# Reading a nanobody interface on a Rhizobiaceae response regulator

The target is a response regulator from Rhizobiaceae, or possibly one domain of it.

Target sequence: MSTQGNTVAIVDDDPKVLEGLRDLLESRGFAVFSFNSAEDLLLDKRLATIDCLITDIAMPEMNGVELGRQTALARPELPVFYITGDLDMVSFAKSNCQSKERVFQKPFDSTALIAALKAAIFLTPI

The binder is a nanobody, with three loops, CDR1 to CDR3, on a supporting framework. Both chains are numbered sequentially, without antibody conventions.

Starting design: DVQLQESGGGLVQAGGSLRLSCAASGSSSNFIVWGWWRQAPGKEREFVARIISDENTKLADSVKGRFTISIDSAENTLALQMNRLKPEDTAVYYCFALNLRSYWGQGTQVTVSS

Predicted starting complex, target first:
């Protein structure tokens, strides 16, 4: 029986990316909450209950790096993963996040992503 | 603009209690998240407690069972009740609030003597 939850918030302004990520994560046993914007997550009380955040970086209004910084104020223990199709944003995110293993360039290796999520949620002591 | 103002800090003997308050003033904002961080001399700020949507609370492990966070909605203030204080609780305590951006207070000093 798991000692941690398995709920993942995914944030991306592209609904096709959200659908693909949701399908991948659900096929691997995660419960998923989908959000079309950073603001939608920050104004949702489920911020209190998720076990992991996956966010696209390049989003209108608030980008994913800023979303990660804001969620850390409320949830400093929450693992945050960044995805992006922009190579310059990969370098920027890696210099601004707590672990370089938590930044993925699109198209990303789904096996590598799932392994990293499991390590962050289930195998890393808090 | 929103301003947060802490009060209630001070000097107290180990084992004693203090109650911190944080009042929001300025332009009207609905904060989803309210909380407290603290910073001891020479250390980085560390999380103490927060409340989300006026109902979901979390406290840092180091203060669990000793501190309680609450909101007084009539006064629009956030409170931190600190019991059984230890010298290691000595720090500047900062109120923070979050909606689409973060807001911080100026800090209030809490000093716990042996």
């Amino acid at each position: 029986m798991s000692t941690q939850g398995n709920t993942v918030a995914i944030v991306d302004d592209d609904p096709k990316v959200l659908e693909g990520l949701r399908d991948l994560l659900e096929s691997r046993g995660f419960a998923v909450f989908s959000f079309n914007s950073a603001e939608d997550l920050l104004l949702d009380k489920r911020l209190a209950t998720i076990d992991c955040l996956i966010t696209d970086i390049a989003m209108p209004e608030m980008n994913g790096v800023e979303l990660g910084r804001q969620t850390a104020l409320a949830r400093p223990e929450l693992p945050v993963f960044y995805i992006t199709g922009d190579l310059d944003m990969v370098s920027f995110a890696k210099s601004n996040c707590q672990s370089k293993e938590r930044v993925f360039q699109k198209p990303f290796d789904s096996t590598a992503l799932i392994a990293a999520l499991k390590a962050a949620i289930f195998l890393t002591p808090i | 603009d929103v301003q947060l103002q802490e009060s209630g800090g001070g000097l107290v003997q180990a084992g004693g209690s203090l109650r911190l308050s944080c009042a929001a003033s300025g332009s009207s904002s609905n904060f989803i998240v309210w909380g407290w961080w603290r910073q001891a001399p020479g250390k980085e700020r560390e999380f103490v407690a927060r409340i989300i949507s006026d109902e979901n609370t979390k406290l840092a492990d180091s203060v669990k069972g000793r501190f309680t966070i609450s909101i007084d909605s009539a006064e629009n203030t956030l409170a931190l009740q600190m019991n059984r204080l230890k010298p290691e609780d000595t720090a500047v305590y900062y109120c923070f609030a979050l909606n689409l951006r973060s807001y911080w207070g100026q800090g209030t000093q809490v000093t716990v003597s042996s």

The site spans two mostly helical stretches of the target, Glu39 to Ala48 and Met62 to Pro76, which mix nonpolar and charged side chains. All structures and outcomes here come from computational predictions assessed at the interface, and none is measured. Each candidate mutates the running best and is compared with it.

## The loops and the two target stretches

What happens when I32L rearranges a side chain in CDR1?

Result: The candidate is more likely to bind, by the model, and becomes the running best. Binder Ile32 touches only target Leu43, whereas leucine also reaches Asp44 and Lys45. The two are equally large, but leucine branches farther from the backbone, which may explain its wider coverage.

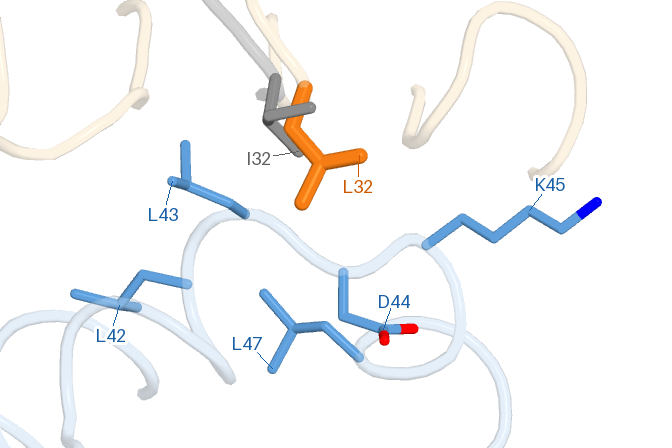
I32L beside target Leu43, Asp44 and Lys45, with the old side chain gray, the new one orange and target residues blue. Dashes in these pictures mark polar contacts in a single prediction; the discussion ignores those that don't recur across predictions.

How does F96S, at the base of CDR3, fare?

Result: Binding becomes far less likely, by the model. Binder Phe96 rests against target Leu73, and with serine the nanobody has no reliable placement. A small hydroxyl-bearing side chain probably cannot replace the ring's nonpolar cover.

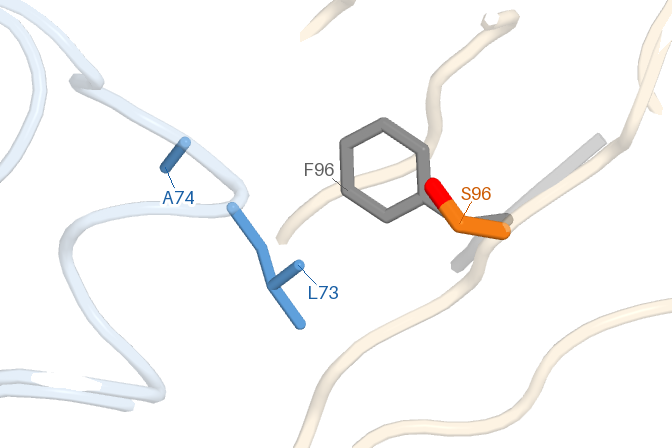
F96S with target Leu73 and Ala74.

What does S53F do in CDR2?

Result: The model makes this candidate far less likely to bind. Binder Ser53 only grazes target Lys45, and the variant's position is uncertain. The ring may be hard to accommodate in this particular design, though no contacts are available to show why.

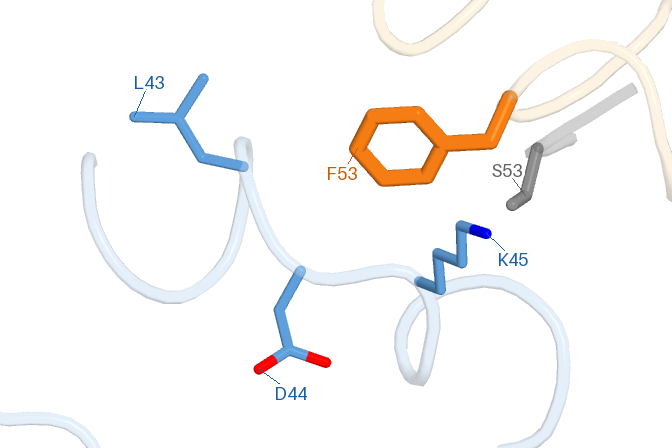
S53F with target Leu43, Asp44 and Lys45.

What follows from L98Y in CDR3?

Result: The nanobody is much less likely to bind, by the model. Binder Leu98 lies against target Gln70, while tyrosine yields no dependable arrangement. A long, rigid ring may fit poorly where a compact nonpolar group sits.

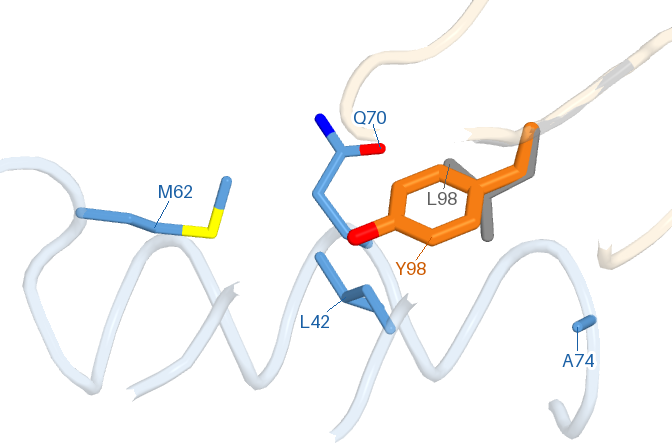
L98Y laid onto the earlier design's pose, with target Leu42, Met62, Gln70 and Ala74.

And R50Q, which removes a charge from CDR2?

Result: The predicted likelihood of binding falls sharply. Binder Arg50 hydrogen-bonds to the backbone of target Ala74, despite lying near the similarly charged target Arg75. Glutamine gives no clear docking position, suggesting that arginine's reach and hydrogen bond outweigh the repulsion.

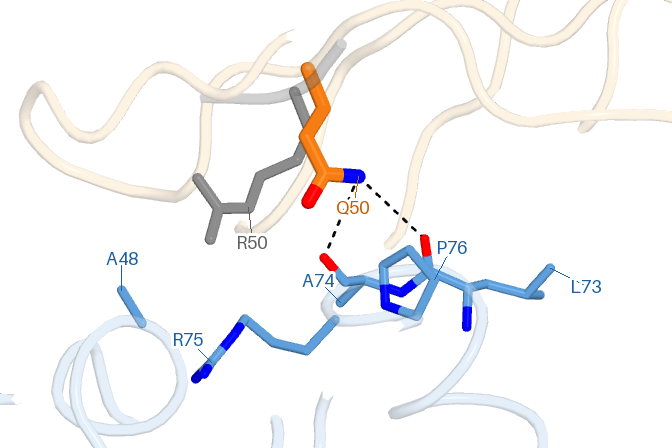
R50Q with target Ala74, Arg75 and Pro76.

What about L32F in CDR1 together with N56S in CDR2?

Result: This pair is less likely to bind, by the model. Binder Leu32 covers target Leu43 to Lys45, and binder Asn56 touches target Ala48. The variant cannot be placed with confidence, and either the larger ring or the shorter polar side chain could be responsible.

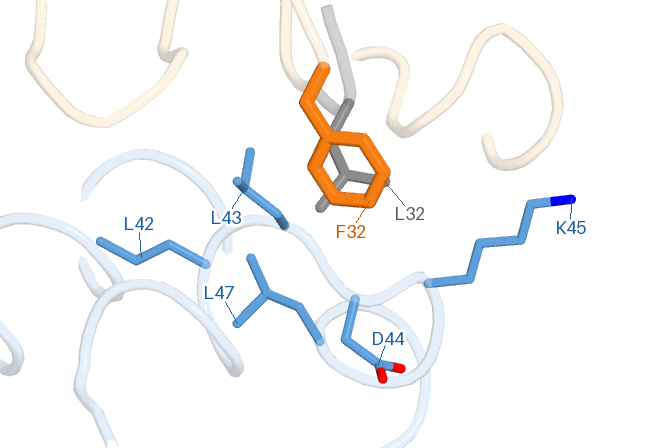
L32F with target Leu43, Asp44 and Lys45.

Where does V33M, in CDR1, leave the design?

Result: By the model, it is far less likely to bind. Binder Val33 sits against target Ala74, and methionine leaves the complex poorly defined. Both are nonpolar, so the likely issue is shape: valine's short, branched side chain may suit this close approach.

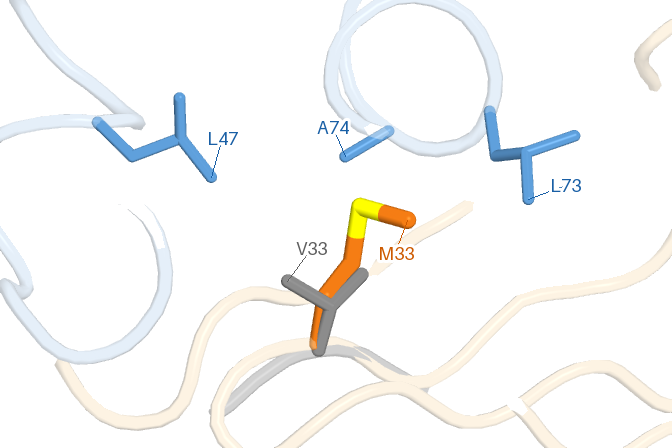
V33M laid onto the earlier design's pose, with target Leu47, Leu73 and Ala74.

## CDR3 and the neighboring loops

What happens when L100G removes a CDR3 side chain?

Result: The candidate is more likely to bind, by the model, and takes over as the running best. Leucine's packing against target Glu39 and Leu43 gives way to a backbone-to-backbone hydrogen bond with target Leu42. Binder Leu32 also reaches Leu42, and binder Ser102 gains hydrogen bonds to target Gln70. Glycine's flexibility plausibly lets this version of the loop settle differently.

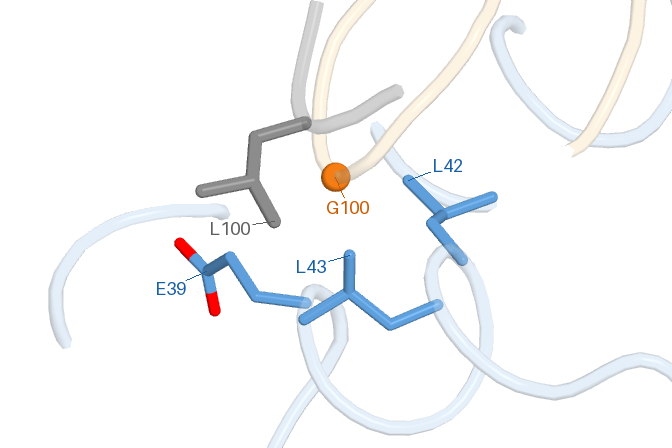
L100G with target Glu39, Leu42 and Leu43.

With Gly100 in the binder, how do L32I and S53F fare together?

Result: They leave it far less likely to bind, by the model. Binder Leu32 now spans target Leu42 to Lys45, while binder Ser53 skims Lys45. The double mutant has no trustworthy placement, and this comparison alone cannot divide the blame.

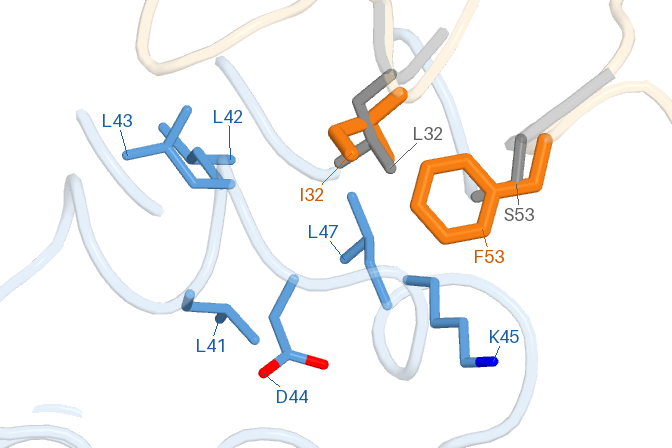
L32I and S53F with target Leu42, Leu43, Asp44 and Lys45.

What does S53F do alone on this running best?

Result: The model rates it less likely to bind. The ring packs against target Lys45, which serine hardly reaches, and binder Leu32 adds target Leu47. These gains do not explain the decline, a reminder that extra contact need not mean a better fit.

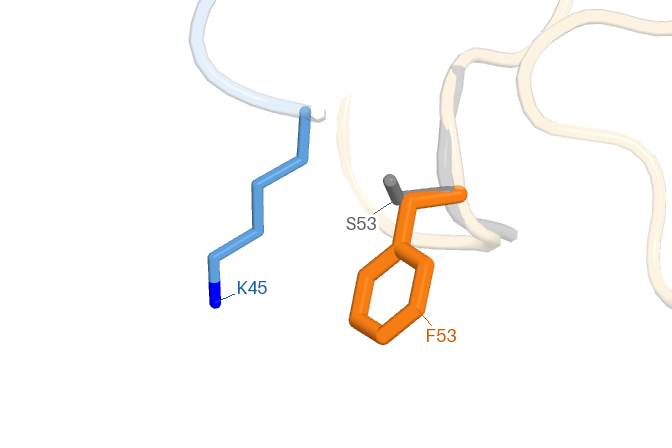
S53F with target Lys45.

What comes of pairing R50E in CDR2 with F96L in CDR3?

Result: Binding is far less likely, by the model. Binder Glu50 still touches target Ala74 but lacks arginine's backbone hydrogen bond, and binder Leu96 still meets target Leu73. Elsewhere in the binder, Trp37 loses its hydrogen bond to the Leu73 backbone, Asn56 leaves target Ala48, Leu32 gains target Leu47, and Lys58 sits near the like charge of target Arg75. The lost hydrogen bonds may matter most, but the two mutations cannot be separated.

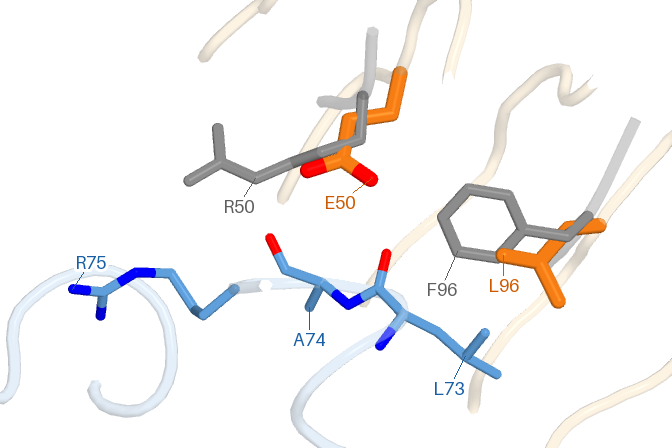
R50E and F96L with target Leu73, Ala74 and Arg75.

And L32I by itself?

Result: This reversal is less likely to bind, by the model. Coverage of target Leu42 to Lys45 shrinks to Leu43 alone, again suggesting that leucine's shape suits the position. L32I and S53F thus each carry a cost in the Gly100 design, and a larger one together.

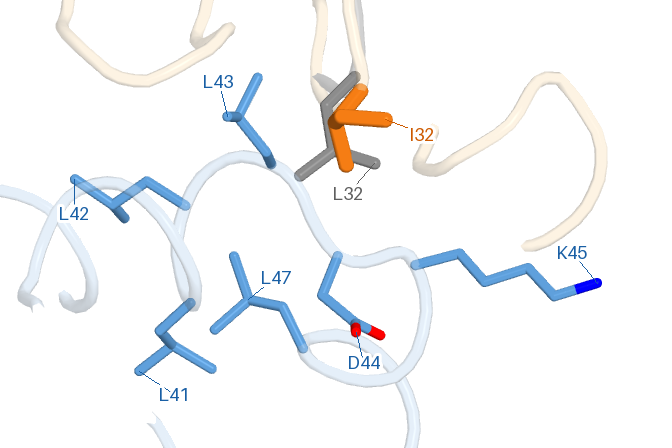
L32I with target Leu42, Leu43, Asp44 and Lys45.

How does CDR3 respond to L98D with S102R?

Result: The model finds the candidate much less likely to bind. Binder Leu98 packs against target Leu42 and Gln70, and binder Ser102 hydrogen-bonds to Gln70. No convincing complex emerges for the variant. Aspartate could be costly in a nonpolar contact, and arginine could be repelled by target Arg69, but neither is tested alone.

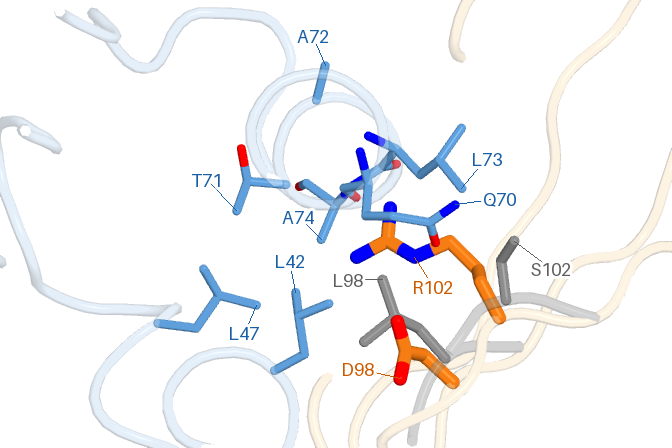
L98D and S102R laid onto the earlier design's pose, with target Leu42, Gln70 and Leu73.

What about G100L with S102D in the same loop?

Result: The pair is more likely to bind, by the model, and is carried forward. Binder Leu100 trades glycine's bond to target Leu42 for packing on Glu39 and Leu43 and a backbone hydrogen bond with Gln70. Binder Asp102 gives up serine's Gln70 bonds, forms a salt bridge with target Arg69 and touches Leu73, despite the nearby negative charge of target Glu66. Binder Trp37 gains target Pro76, while binder Leu32 and Arg50 lose packing on target Leu42 and Ala74, respectively.

This candidate differs from the earlier I32L design only by S102D, so aspartate accounts for the gain over that design, probably through its salt bridge.

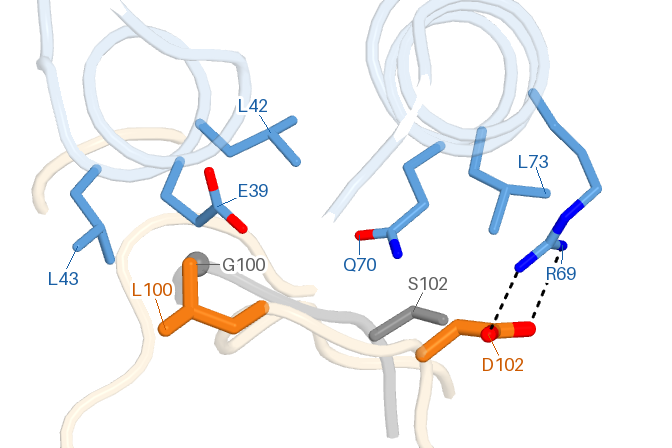
G100L and S102D with target Glu39, Leu43, Arg69, Gln70 and Leu73.

## CDR2 and the flanking contacts

What is the effect of L32V in CDR1 with K58Y in CDR2?

Result: By the model, the candidate is less likely to bind. Binder Val32 keeps target Leu43 but loses Asp44 and Lys45. Binder Tyr58 just brushes target Glu77, where lysine has no stable contact. Binder Leu98 gains target Leu73, and binder Trp37 loses target Pro76. Valine's short reach echoes isoleucine's, although tyrosine may contribute to the decline.

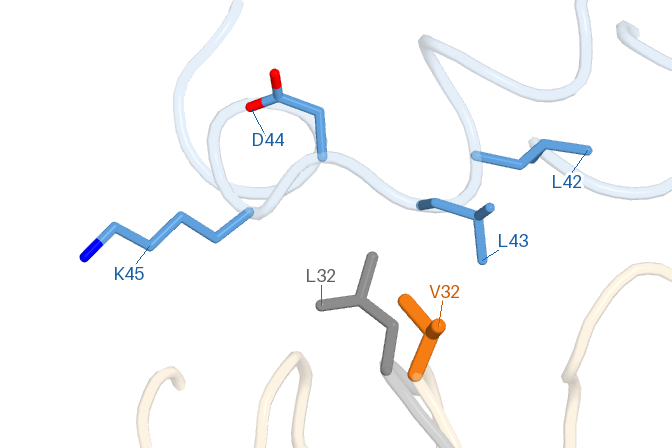
L32V with target Leu42, Leu43, Asp44 and Lys45.

What happens when S53F and K58F put two rings into CDR2?

Result: Binding becomes more likely, by the model, making this the running best. The nanobody shifts, and binder Phe53 spreads across target Asp44, Lys45, Leu47 and Ala48, where serine only skims Lys45. Binder Leu32 moves from target Leu43, Asp44 and Lys45 to Leu47 and Ala74, and binder Arg50 gains target Pro76.

Binder Phe58, like the lysine it replaces, makes no lasting contact. Since S53F fares poorly in earlier designs, its fit here may depend on Phe58, Asp102 or both in the binder. Neither new ring can take sole credit.

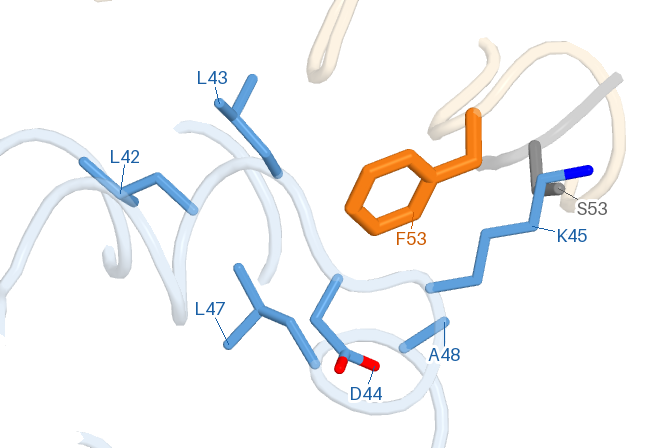
S53F with target Asp44, Lys45, Leu47 and Ala48.

How do V33N in CDR1 and E55Q in CDR2 fare?

Result: Together they are far less likely to bind, by the model, and give no well-defined complex. Binder Val33 now packs against target Leu73 and Ala74, and binder Glu55 forms a salt bridge with target Lys45. Asparagine puts a polar group into a nonpolar contact and glutamine removes the bridge's negative charge, so either could be costly.

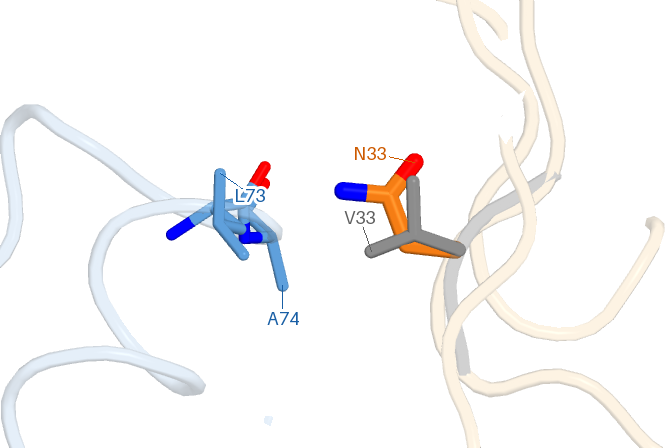
V33N laid onto the earlier design's pose, with target Leu73 and Ala74.

What about V33I in CDR1 with L98F in CDR3?

Result: The modelled likelihood of binding drops steeply, and the nanobody's placement becomes uncertain. Binder Val33 and Leu98 both touch target Leu73, with valine also on target Ala74 and leucine on Gln70. Both replacements are nonpolar but larger. Crowding is a reasonable guess, given the earlier methionine and tyrosine results.

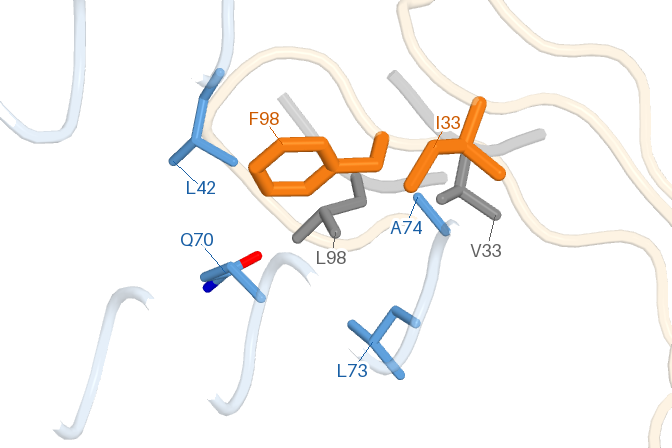
V33I and L98F with target Gln70, Leu73 and Ala74.

What follows from I52D in CDR2 with L100I in CDR3?

Result: This candidate is far less likely to bind, by the model, with no reliable docking position. Binder Ile52 spans target Ala48 and Ala74, which offer aspartate no charged partner. Binder Leu100 packs on target Glu39 and Leu42 and hydrogen-bonds through its backbone to Gln70, an arrangement that isoleucine's branching might disturb. Their separate effects are unknown.

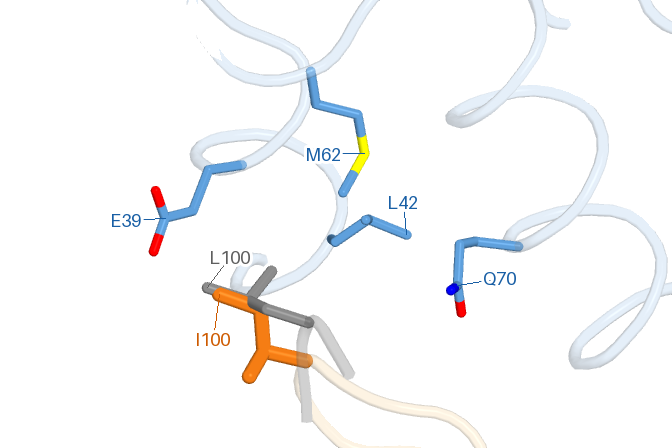
L100I with target Glu39, Leu42, Met62 and Gln70.

## The interface as a whole

The best design carries I32L, S53F, K58F and S102D. By the model, it is far more likely to bind than the starting design, and its interface is confidently predicted.

Final design: DVQLQESGGGLVQAGGSLRLSCAASGSSSNFLVWGWWRQAPGKEREFVARIIFDENTFLADSVKGRFTISIDSAENTLALQMNRLKPEDTAVYYCFALNLRDYWGQGTQVTVSS

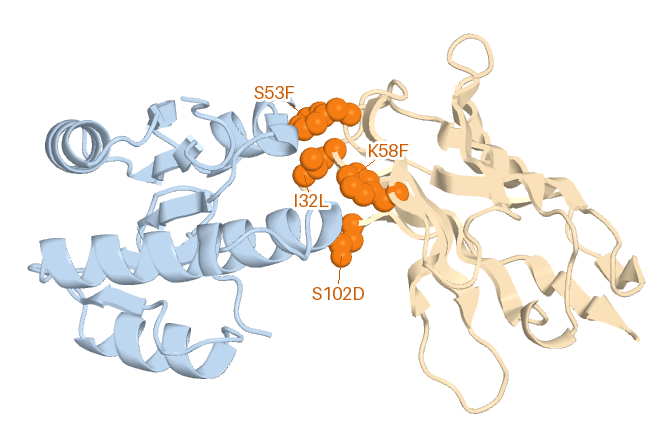
The final complex, with the target pale blue, the binder pale orange and side chains that differ from the start as orange spheres.

The predictions favor closely fitted nonpolar cover around target Leu73 and Ala74: valine at binder position 33, phenylalanine at 96 and leucine at 98. Leucine is preferred at 32, and Ile52 bridges the target's two alanines. Phe53 suits the target's Asp44 to Ala48 stretch, but is favored only in the design that also has Phe58 and Asp102.

Around this core, the predictions favor binder Arg50 bonding to the backbone of target Ala74, and binder Asp102 pairing with target Arg69. Binder Glu55 pairs with target Lys45, though its contribution is not isolated. Position 100 is more adaptable, with glycine favored alongside Ser102 and leucine present alongside Asp102.

The predictions argue against enlarging binder positions 33 and 98, shrinking 96, replacing Arg50 merely to relieve charge repulsion, or putting polar groups into the nonpolar core.